# Substitutions in a nanobody designed against a DUF6894 protein

Target, a DUF6894 domain-containing protein from the Rhizobium/Agrobacterium group: MPKFYFQLLDRDGVGATETGYEFETIEAAKAEARRVLAEMAAEGLPAAPLNMLSVELFDESRRPLAEIRLILEEIAK

Starting nanobody: EVQLVESGGGLVQPGGSLRLSCAASGVTSRRYVMGWFRQAPGKGREFVATHERAFSQDRTNYADSVKGRFTISRDNAGNSVYLQMNSLRAEDTAVYYCLFERLYPFGSSSQYEYWGQGTQVTVSS

This is the structural model for those sequences.
Amino acid sequence: MPKFYFQLLDRDGVGATETGYEFETIEAAKAEARRVLAEMAAEGLPAAPLNMLSVELFDESRRPLAEIRLILEEIAK
Amino acid sequence: EVQLVESGGGLVQPGGSLRLSCAASGVTSRRYVMGWFRQAPGKGREFVATHERAFSQDRTNYADSVKGRFTISRDNAGNSVYLQMNSLRAEDTAVYYCLFERLYPFGSSSQYEYWGQGTQVTVSS
Repeated sequence: MPKFYFQLLDRDGVGATETGYEFETIEAAKAEARRVLAEMAAEGLPAAPLNMLSVELFDESRRPLAEIRLILEEIAK
Repeated sequence: EVQLVESGGGLVQPGGSLRLSCAASGVTSRRYVMGWFRQAPGKGREFVATHERAFSQDRTNYADSVKGRFTISRDNAGNSVYLQMNSLRAEDTAVYYCLFERLYPFGSSSQYEYWGQGTQVTVSS
């Protein structure tokens, strides 16, 4: 099965996987990236200054494939 | 902060079995590693086994010296880890330390962020 790597940005900072995780397809890996992003949001919403959570997906050669972002905006009225 | 409480150590004859338990409290992340290191008198800490839960996957690692004899497992719902130690030998005598480390994000600068106080395992005739 192909291996994928992840880089996570949450309210505490950035971290990357050192070992790969196997998924049948890139679509399955992307679905897992979305699930992890939701999990991170439940653990804590993004904070200033970035106001962003993200999960970035890489192929087996560590080349970027996709980045999935959750952005929080507060709009004053 | 995470706090770890080990139990299950004791005295056992060669060829015997023991089961160690470690309960973690204060856990706020769903992506983390738990496991065991051990330290024999006059020696450094030695890796024994880890259980990682992340990315909808569970992964285990074992030191070569315990592979096939020790089994690490974890609660489905809780934050406890277990080490089933079978076919124990004199060289397994050590203080066994539970460990915990949050995975993925930055800020986890030290490998194995939290440690228990240890439980003694003695394998002796």

The target site combines helical residues (E32, R35, V36, E39, E43), strand residues (F6, L8, D10, G13 to A16) and a loop that includes T17 and Y21. The binder's CDR1 faces the helical glutamates, CDR2 reaches from the loop to the helix, and CDR3 lies against the strands. Numbering is sequential along each chain and follows no antibody scheme.

All structures and binding outcomes here are computed, not measured. Each step compares one substitution with the reference, the best design up to that point.

## Step 1

Problem: What follows from R to F at position 59, in CDR2?

Solution: Predicted binding is reduced. Binder R59 hydrogen-bonds to target T19 and the G20 backbone while resting against Y21. Phenylalanine touches T19 and Y21 but cannot form those bonds, and packing alone apparently does not compensate.

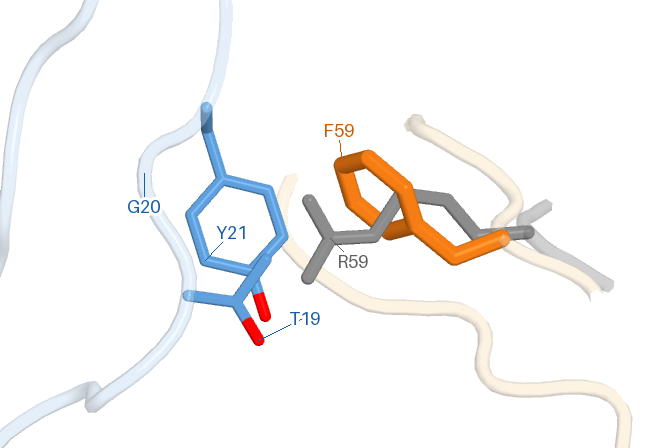
R to F at position 59, with the old side chain gray, the new one orange, and target T19, G20 and Y21 blue. Throughout, dashed lines are the polar contacts of just the one model drawn; the text follows the consensus of the predictions, so the two can differ.

## Step 2

Problem: How does S to A at position 29, in CDR1, fare?

Solution: It is a predicted loss. Serine only grazes target E43, and alanine only grazes E39. Elsewhere, hydrogen bonds disappear between the binder's R30 backbone and target E43, and between binder S56 and target R35. The serine may help position the binding loops.

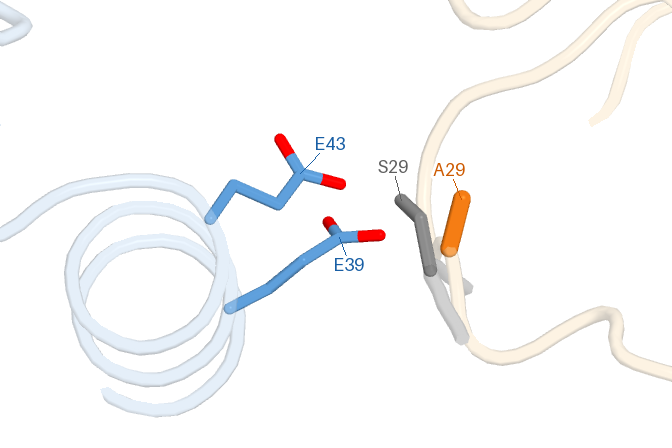
S to A at position 29 near target E39 and E43, with the old binder laid onto the new pose.

## Step 3

Problem: What is the effect of Q to R at position 57, in CDR2?

Solution: It is predicted to impair binding. Arginine keeps glutamine's contact with target Y21 and its hydrogen bond to the E22 backbone, and also reaches F23. Binder F55 meanwhile loses contact with target E32. This exchange does not clearly explain the result.

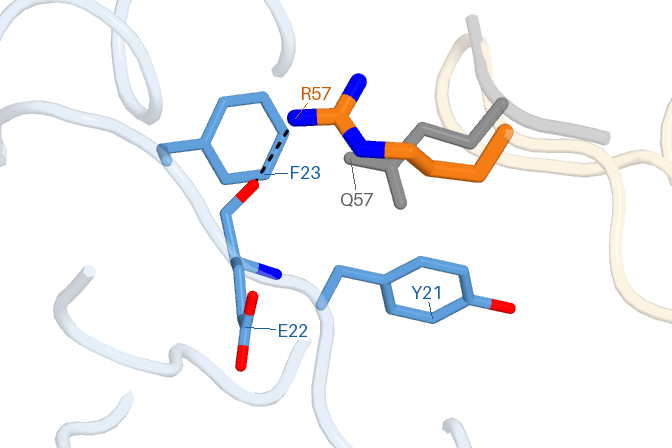
Q to R at position 57, beside target Y21, E22 and F23.

## Step 4

Problem: What happens with Y to D at position 104, in CDR3?

Solution: The predicted loss is large. Binder Y104 lies against target L8, A16 and T17, whereas the aspartate variant has no reliable pose. A charged group probably suits this largely nonpolar patch poorly.

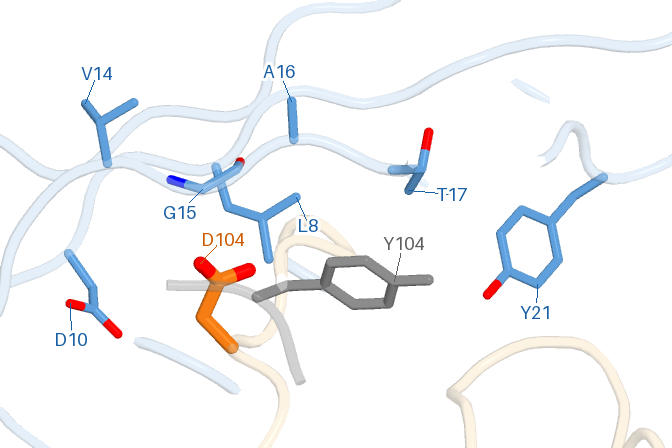
Y to D at position 104, overlaid on the earlier pose near target L8, A16 and T17.

## Step 5

Problem: How does F to D at position 106, in CDR3, compare with the reference?

Solution: It is predicted to destabilize the complex. Phenylalanine covers target G13, while aspartate merely brushes V14. Glycine leaves the backbone accessible to a flat ring, and a short carboxylate is probably a poor replacement.

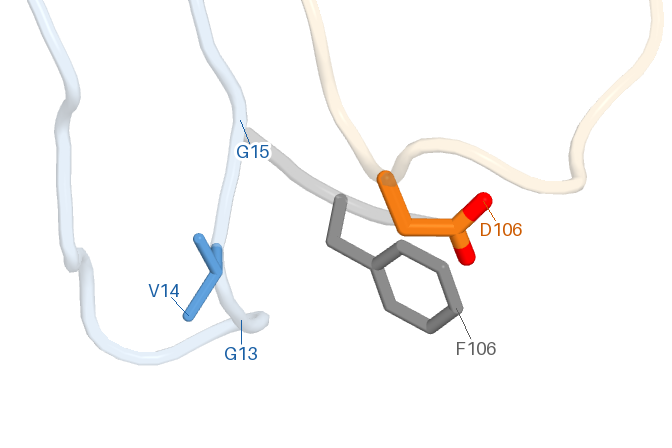
F to D at position 106, beside target G13, V14 and G15.

## Step 6

Problem: What does R to T at position 59, in CDR2, do?

Solution: Predicted binding is sharply reduced, and the variant cannot be placed with confidence. Threonine is probably too short to reproduce arginine's hydrogen bonds to target T19 and G20 or its packing against Y21. Together with step 1, this suggests that both reach and polarity matter.

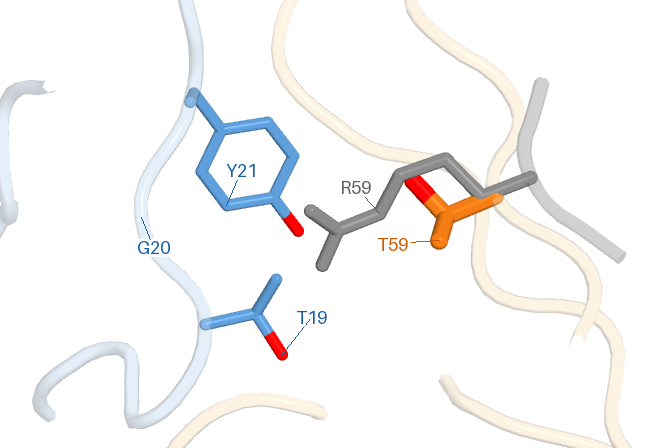
R to T at position 59, with target T19, G20 and Y21.

## Step 7

Problem: How does the complex respond to S to V at position 56, in CDR2?

Solution: The substitution is predicted to destabilize it strongly. Binder S56 hydrogen-bonds to target E32 and R35, and its backbone also bonds to E32. The valine variant's pose is uncertain, but the missing hydroxyl and added branching are plausible causes.

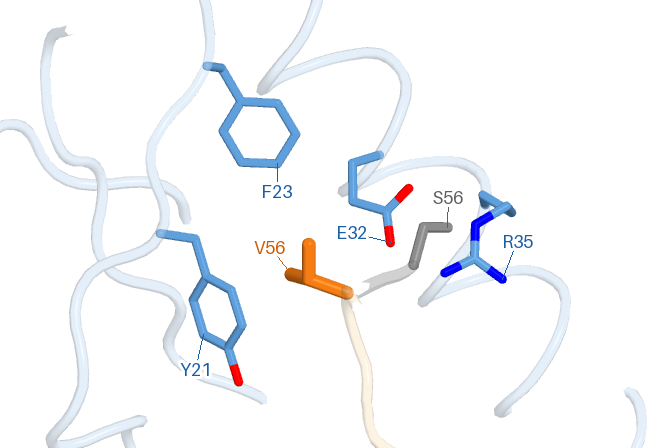
S to V at position 56, among target Y21, F23, E32 and R35.

## Step 8

Problem: What comes of E to G at position 52, in CDR2?

Solution: A large predicted loss results. Binder E52 hydrogen-bonds to target Y21, and no dependable pose emerges with glycine. Removing the side chain takes away that acceptor and may also make CDR2 more flexible.

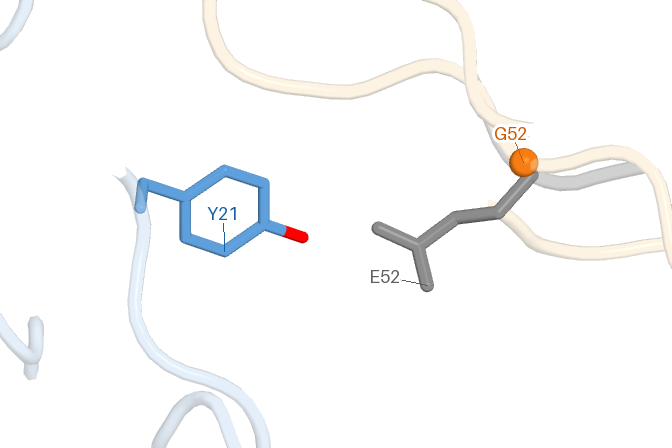
E to G at position 52, next to target Y21.

## Step 9

Problem: How does F to N at position 55, in CDR2, fare?

Solution: It is predicted to impair binding severely. Binder F55 nestles among target F6, L8, T17, Y21, E32 and V36, where strand, loop and helix meet. Small, polar asparagine probably cannot fill this mostly hydrophobic pocket, though its pose is unresolved.

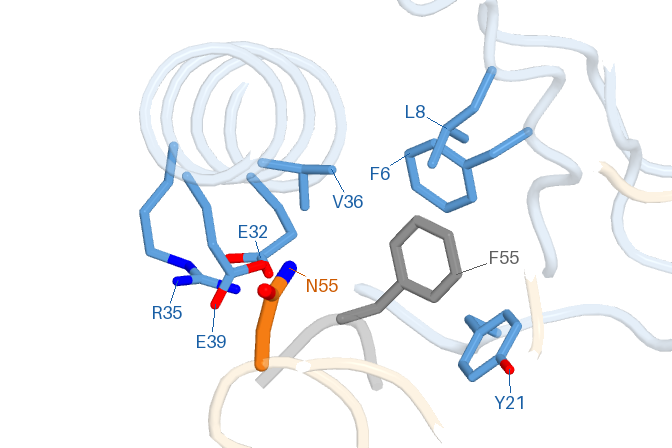
F to N at position 55, overlaid on the earlier pose among target F6, L8, Y21 and V36.

## Step 10

Problem: What is the effect of A to L at position 54, in CDR2?

Solution: Predicted binding is reduced. Alanine makes only glancing contact with target Y21, and the leucine variant has no trustworthy placement. There may be too little room for a larger side chain beside binder F55.

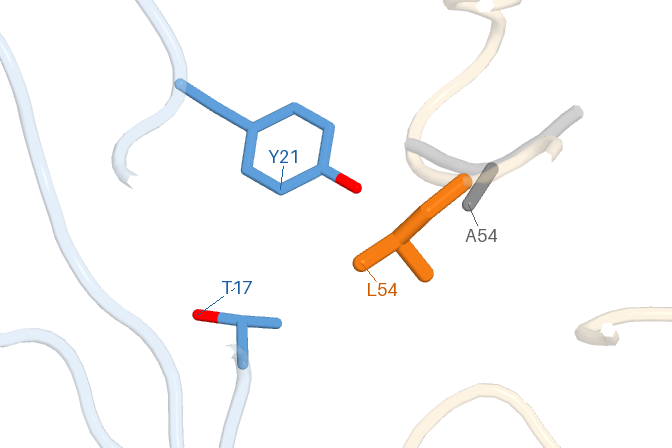
A to L at position 54, near target T17 and Y21.

## Step 11

Problem: What follows from R to L at position 31, in CDR1?

Solution: It brings a large predicted loss. Binder R31 forms salt bridges with target E39 and E43. Leucine yields no reliable pose, and its inability to pair with these negative charges is the likely reason for the loss.

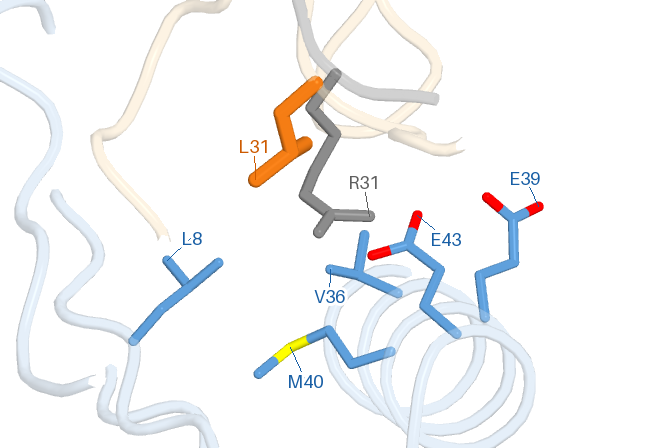
R to L at position 31, with target V36, E39, M40 and E43.

## Step 12

Problem: What does F to Y at position 55, in CDR2, do?

Solution: Predicted binding is greatly reduced. Tyrosine adds only a hydroxyl to the ring that sits against target F6, L8 and V36, yet the pose becomes uncertain. Taken with step 9, this suggests a snug pocket with little tolerance for polar groups.

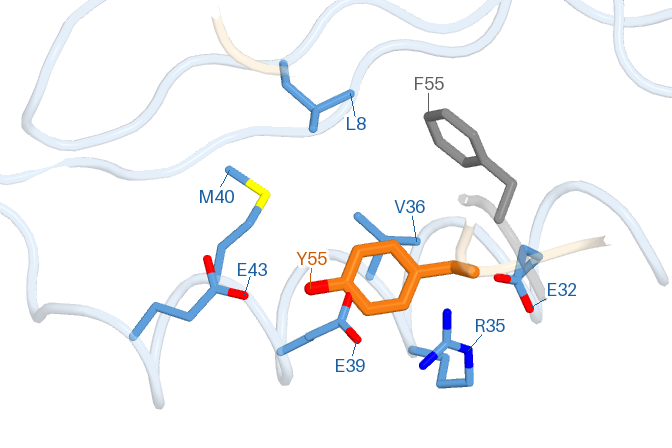
F to Y at position 55, overlaid on the earlier pose near target L8, E32, R35 and V36.

## Step 13

Problem: How does R to K at position 31, in CDR1, compare with the reference?

Solution: It is predicted to destabilize the complex greatly, and the variant cannot be placed reliably. Lysine keeps the positive charge, so charge alone seems insufficient. Arginine's longer reach and broad guanidinium group may be needed to engage target E39 and E43 together.

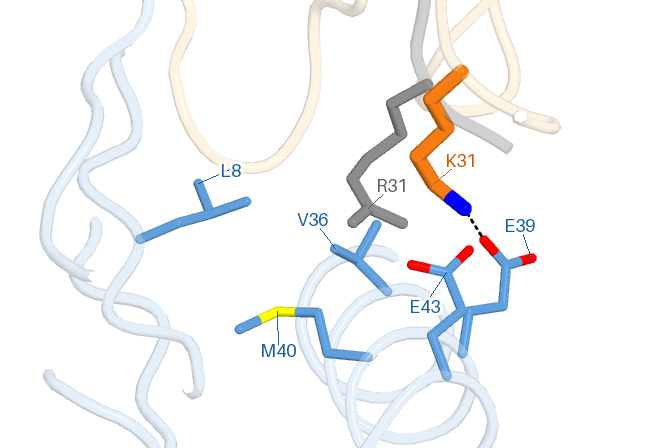
R to K at position 31, with target V36, E39, M40 and E43.

## Step 14

Problem: What happens with Y to N at position 32, in the binder's CDR1?

Solution: Predicted binding is improved, and this variant becomes the reference. Neither side chain has a lasting contact with the target, but a salt bridge appears between binder R102 and target D10. The effect seems indirect, perhaps because the smaller residue lets CDR3 settle differently.

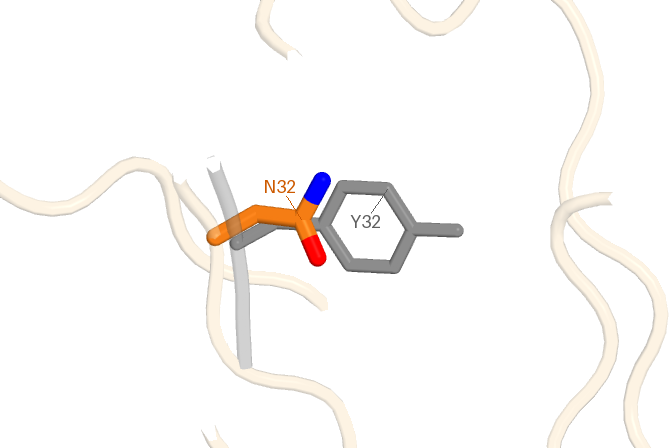
Y to N at binder position 32, with no target residue close enough to be drawn.

## Step 15

Problem: What comes of S to Q at position 56, in CDR2?

Solution: The predicted loss is large. Glutamine keeps the backbone and side-chain hydrogen bonds to target E32 and packs against it, but loses serine's bond to target R35. Given the valine result in step 7, the position appears to need a side chain that is both small and polar.

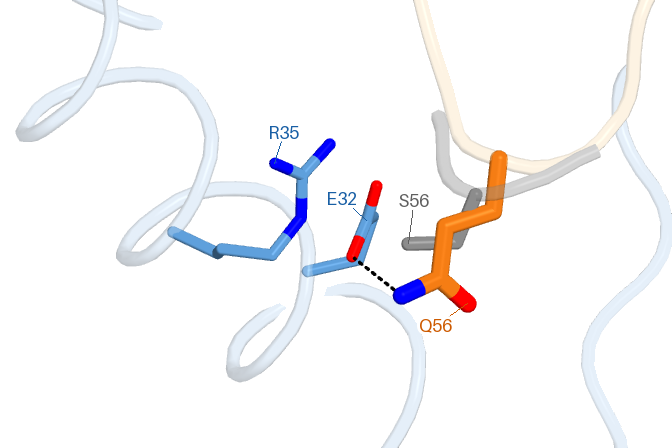
S to Q at position 56, beside target E32 and R35.

## Step 16

Problem: How does R to Y at position 30, in CDR1, fare?

Solution: It is predicted to impair binding severely. Binder R30 lies against target E39, and its backbone hydrogen-bonds to E43. Tyrosine leaves the pose in doubt. A flexible, positive side chain probably suits this acidic surface better than a neutral ring.

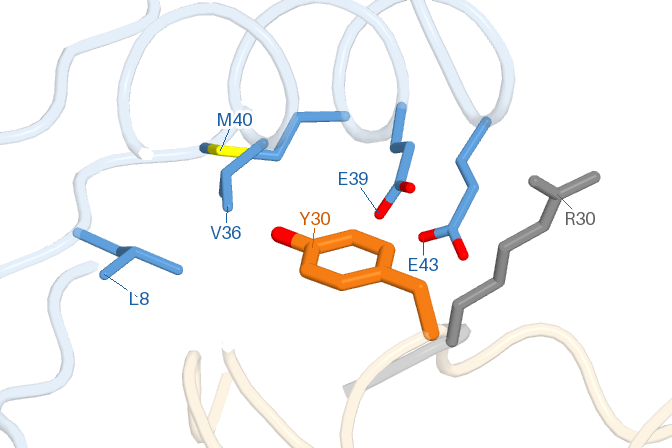
R to Y at position 30, near target V36, E39, M40 and E43.

## Step 17

Problem: What is the effect of Y to P at position 104, in CDR3?

Solution: It is a predicted gain, and P104 joins N32 in the reference. Since step 14, binder Y104 only skims target D10, G15 and A16, whereas proline sits against L8, G15, A16 and T17. Binder R31 gains packing with target L8, and binder F106 with target D12 and G13, although binder F55 loses contact with target E32. Unlike aspartate, proline offers a compact nonpolar surface, and it may also stiffen the loop.

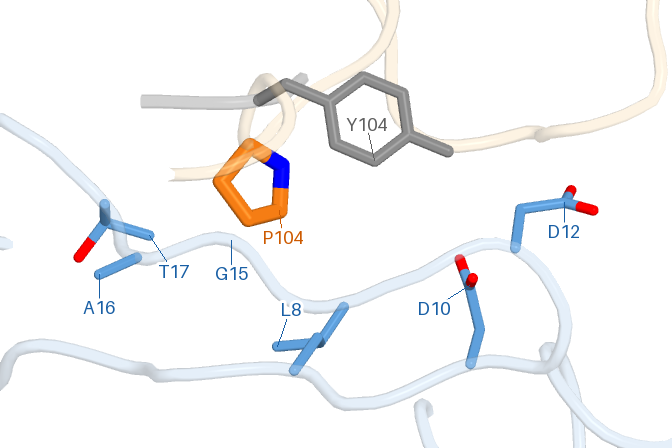
Y to P at position 104, with target L8, G15, A16 and T17.

## Step 18

Problem: What follows from F to Y at position 106, in CDR3?

Solution: It is predicted to improve binding and is kept. Tyrosine retains the ring's contacts with target D12 and G13, adds packing against D10 and V14, and hydrogen-bonds to D10. Binder R31 also gains contact with target V36. The hydroxyl probably helps because it finds an acceptor while the ring, missing in step 5, is preserved.

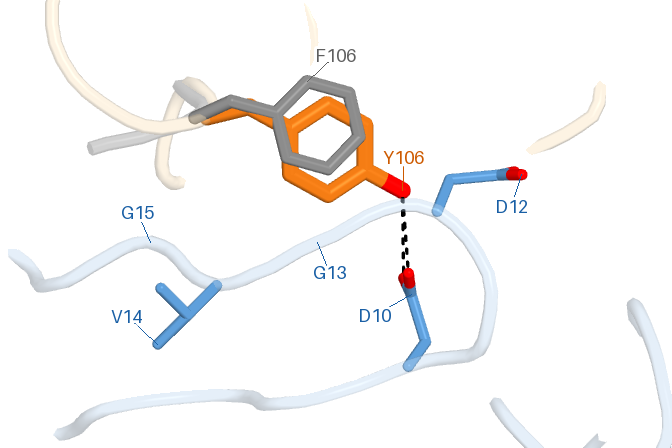
F to Y at position 106, beside target D10, D12, G13 and V14.

## The resulting design and what the target favors

Best design overall: EVQLVESGGGLVQPGGSLRLSCAASGVTSRRNVMGWFRQAPGKGREFVATHERAFSQDRTNYADSVKGRFTISRDNAGNSVYLQMNSLRAEDTAVYYCLFERLPPYGSSSQYEYWGQGTQVTVSS

It carries Y to N at position 32, Y to P at position 104 and F to Y at position 106. Together they give a large predicted gain over the start, with a confidently modelled interface.

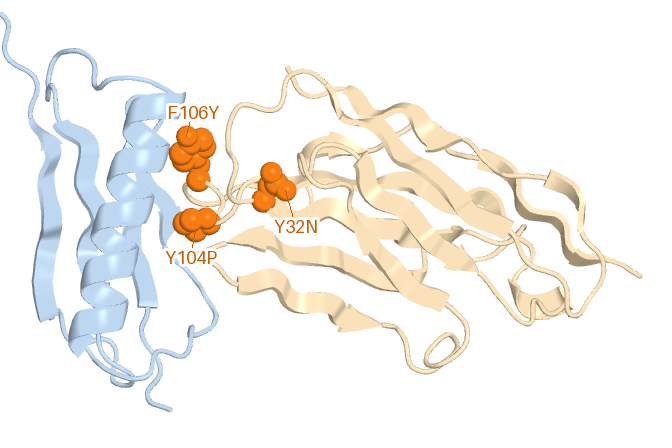
The whole final complex, with the target pale blue, the binder pale orange, and side chains that differ from the start as orange spheres.

In CDR1, the predictions favor arginines at positions 30 and 31, facing target E39 and E43. Serine is preferred to alanine at 29 and asparagine to tyrosine at 32, apparently for indirect reasons.

In CDR2, they favor phenylalanine at 55 for the hydrophobic pocket and serine at 56 to link target E32 and R35. Along the target loop around Y21, they favor a small residue at binder position 54 and the polar side chains of binder E52, Q57 and R59.

In CDR3, they favor compact, nonpolar proline at 104 against target L8 and A16, and a hydrogen-bonding aromatic ring at 106. Binder Y106 and R102 both engage target D10, while binder G107 pairs backbone to backbone with target V14.

The predictions argue against aspartate at binder positions 104 and 106, added bulk at 54 or 56, and polar groups at 55. Even similar side chains need to be judged in place: lysine does not stand in for arginine at 31, and the same added hydroxyl is a large predicted loss at 55 but a predicted gain at 106.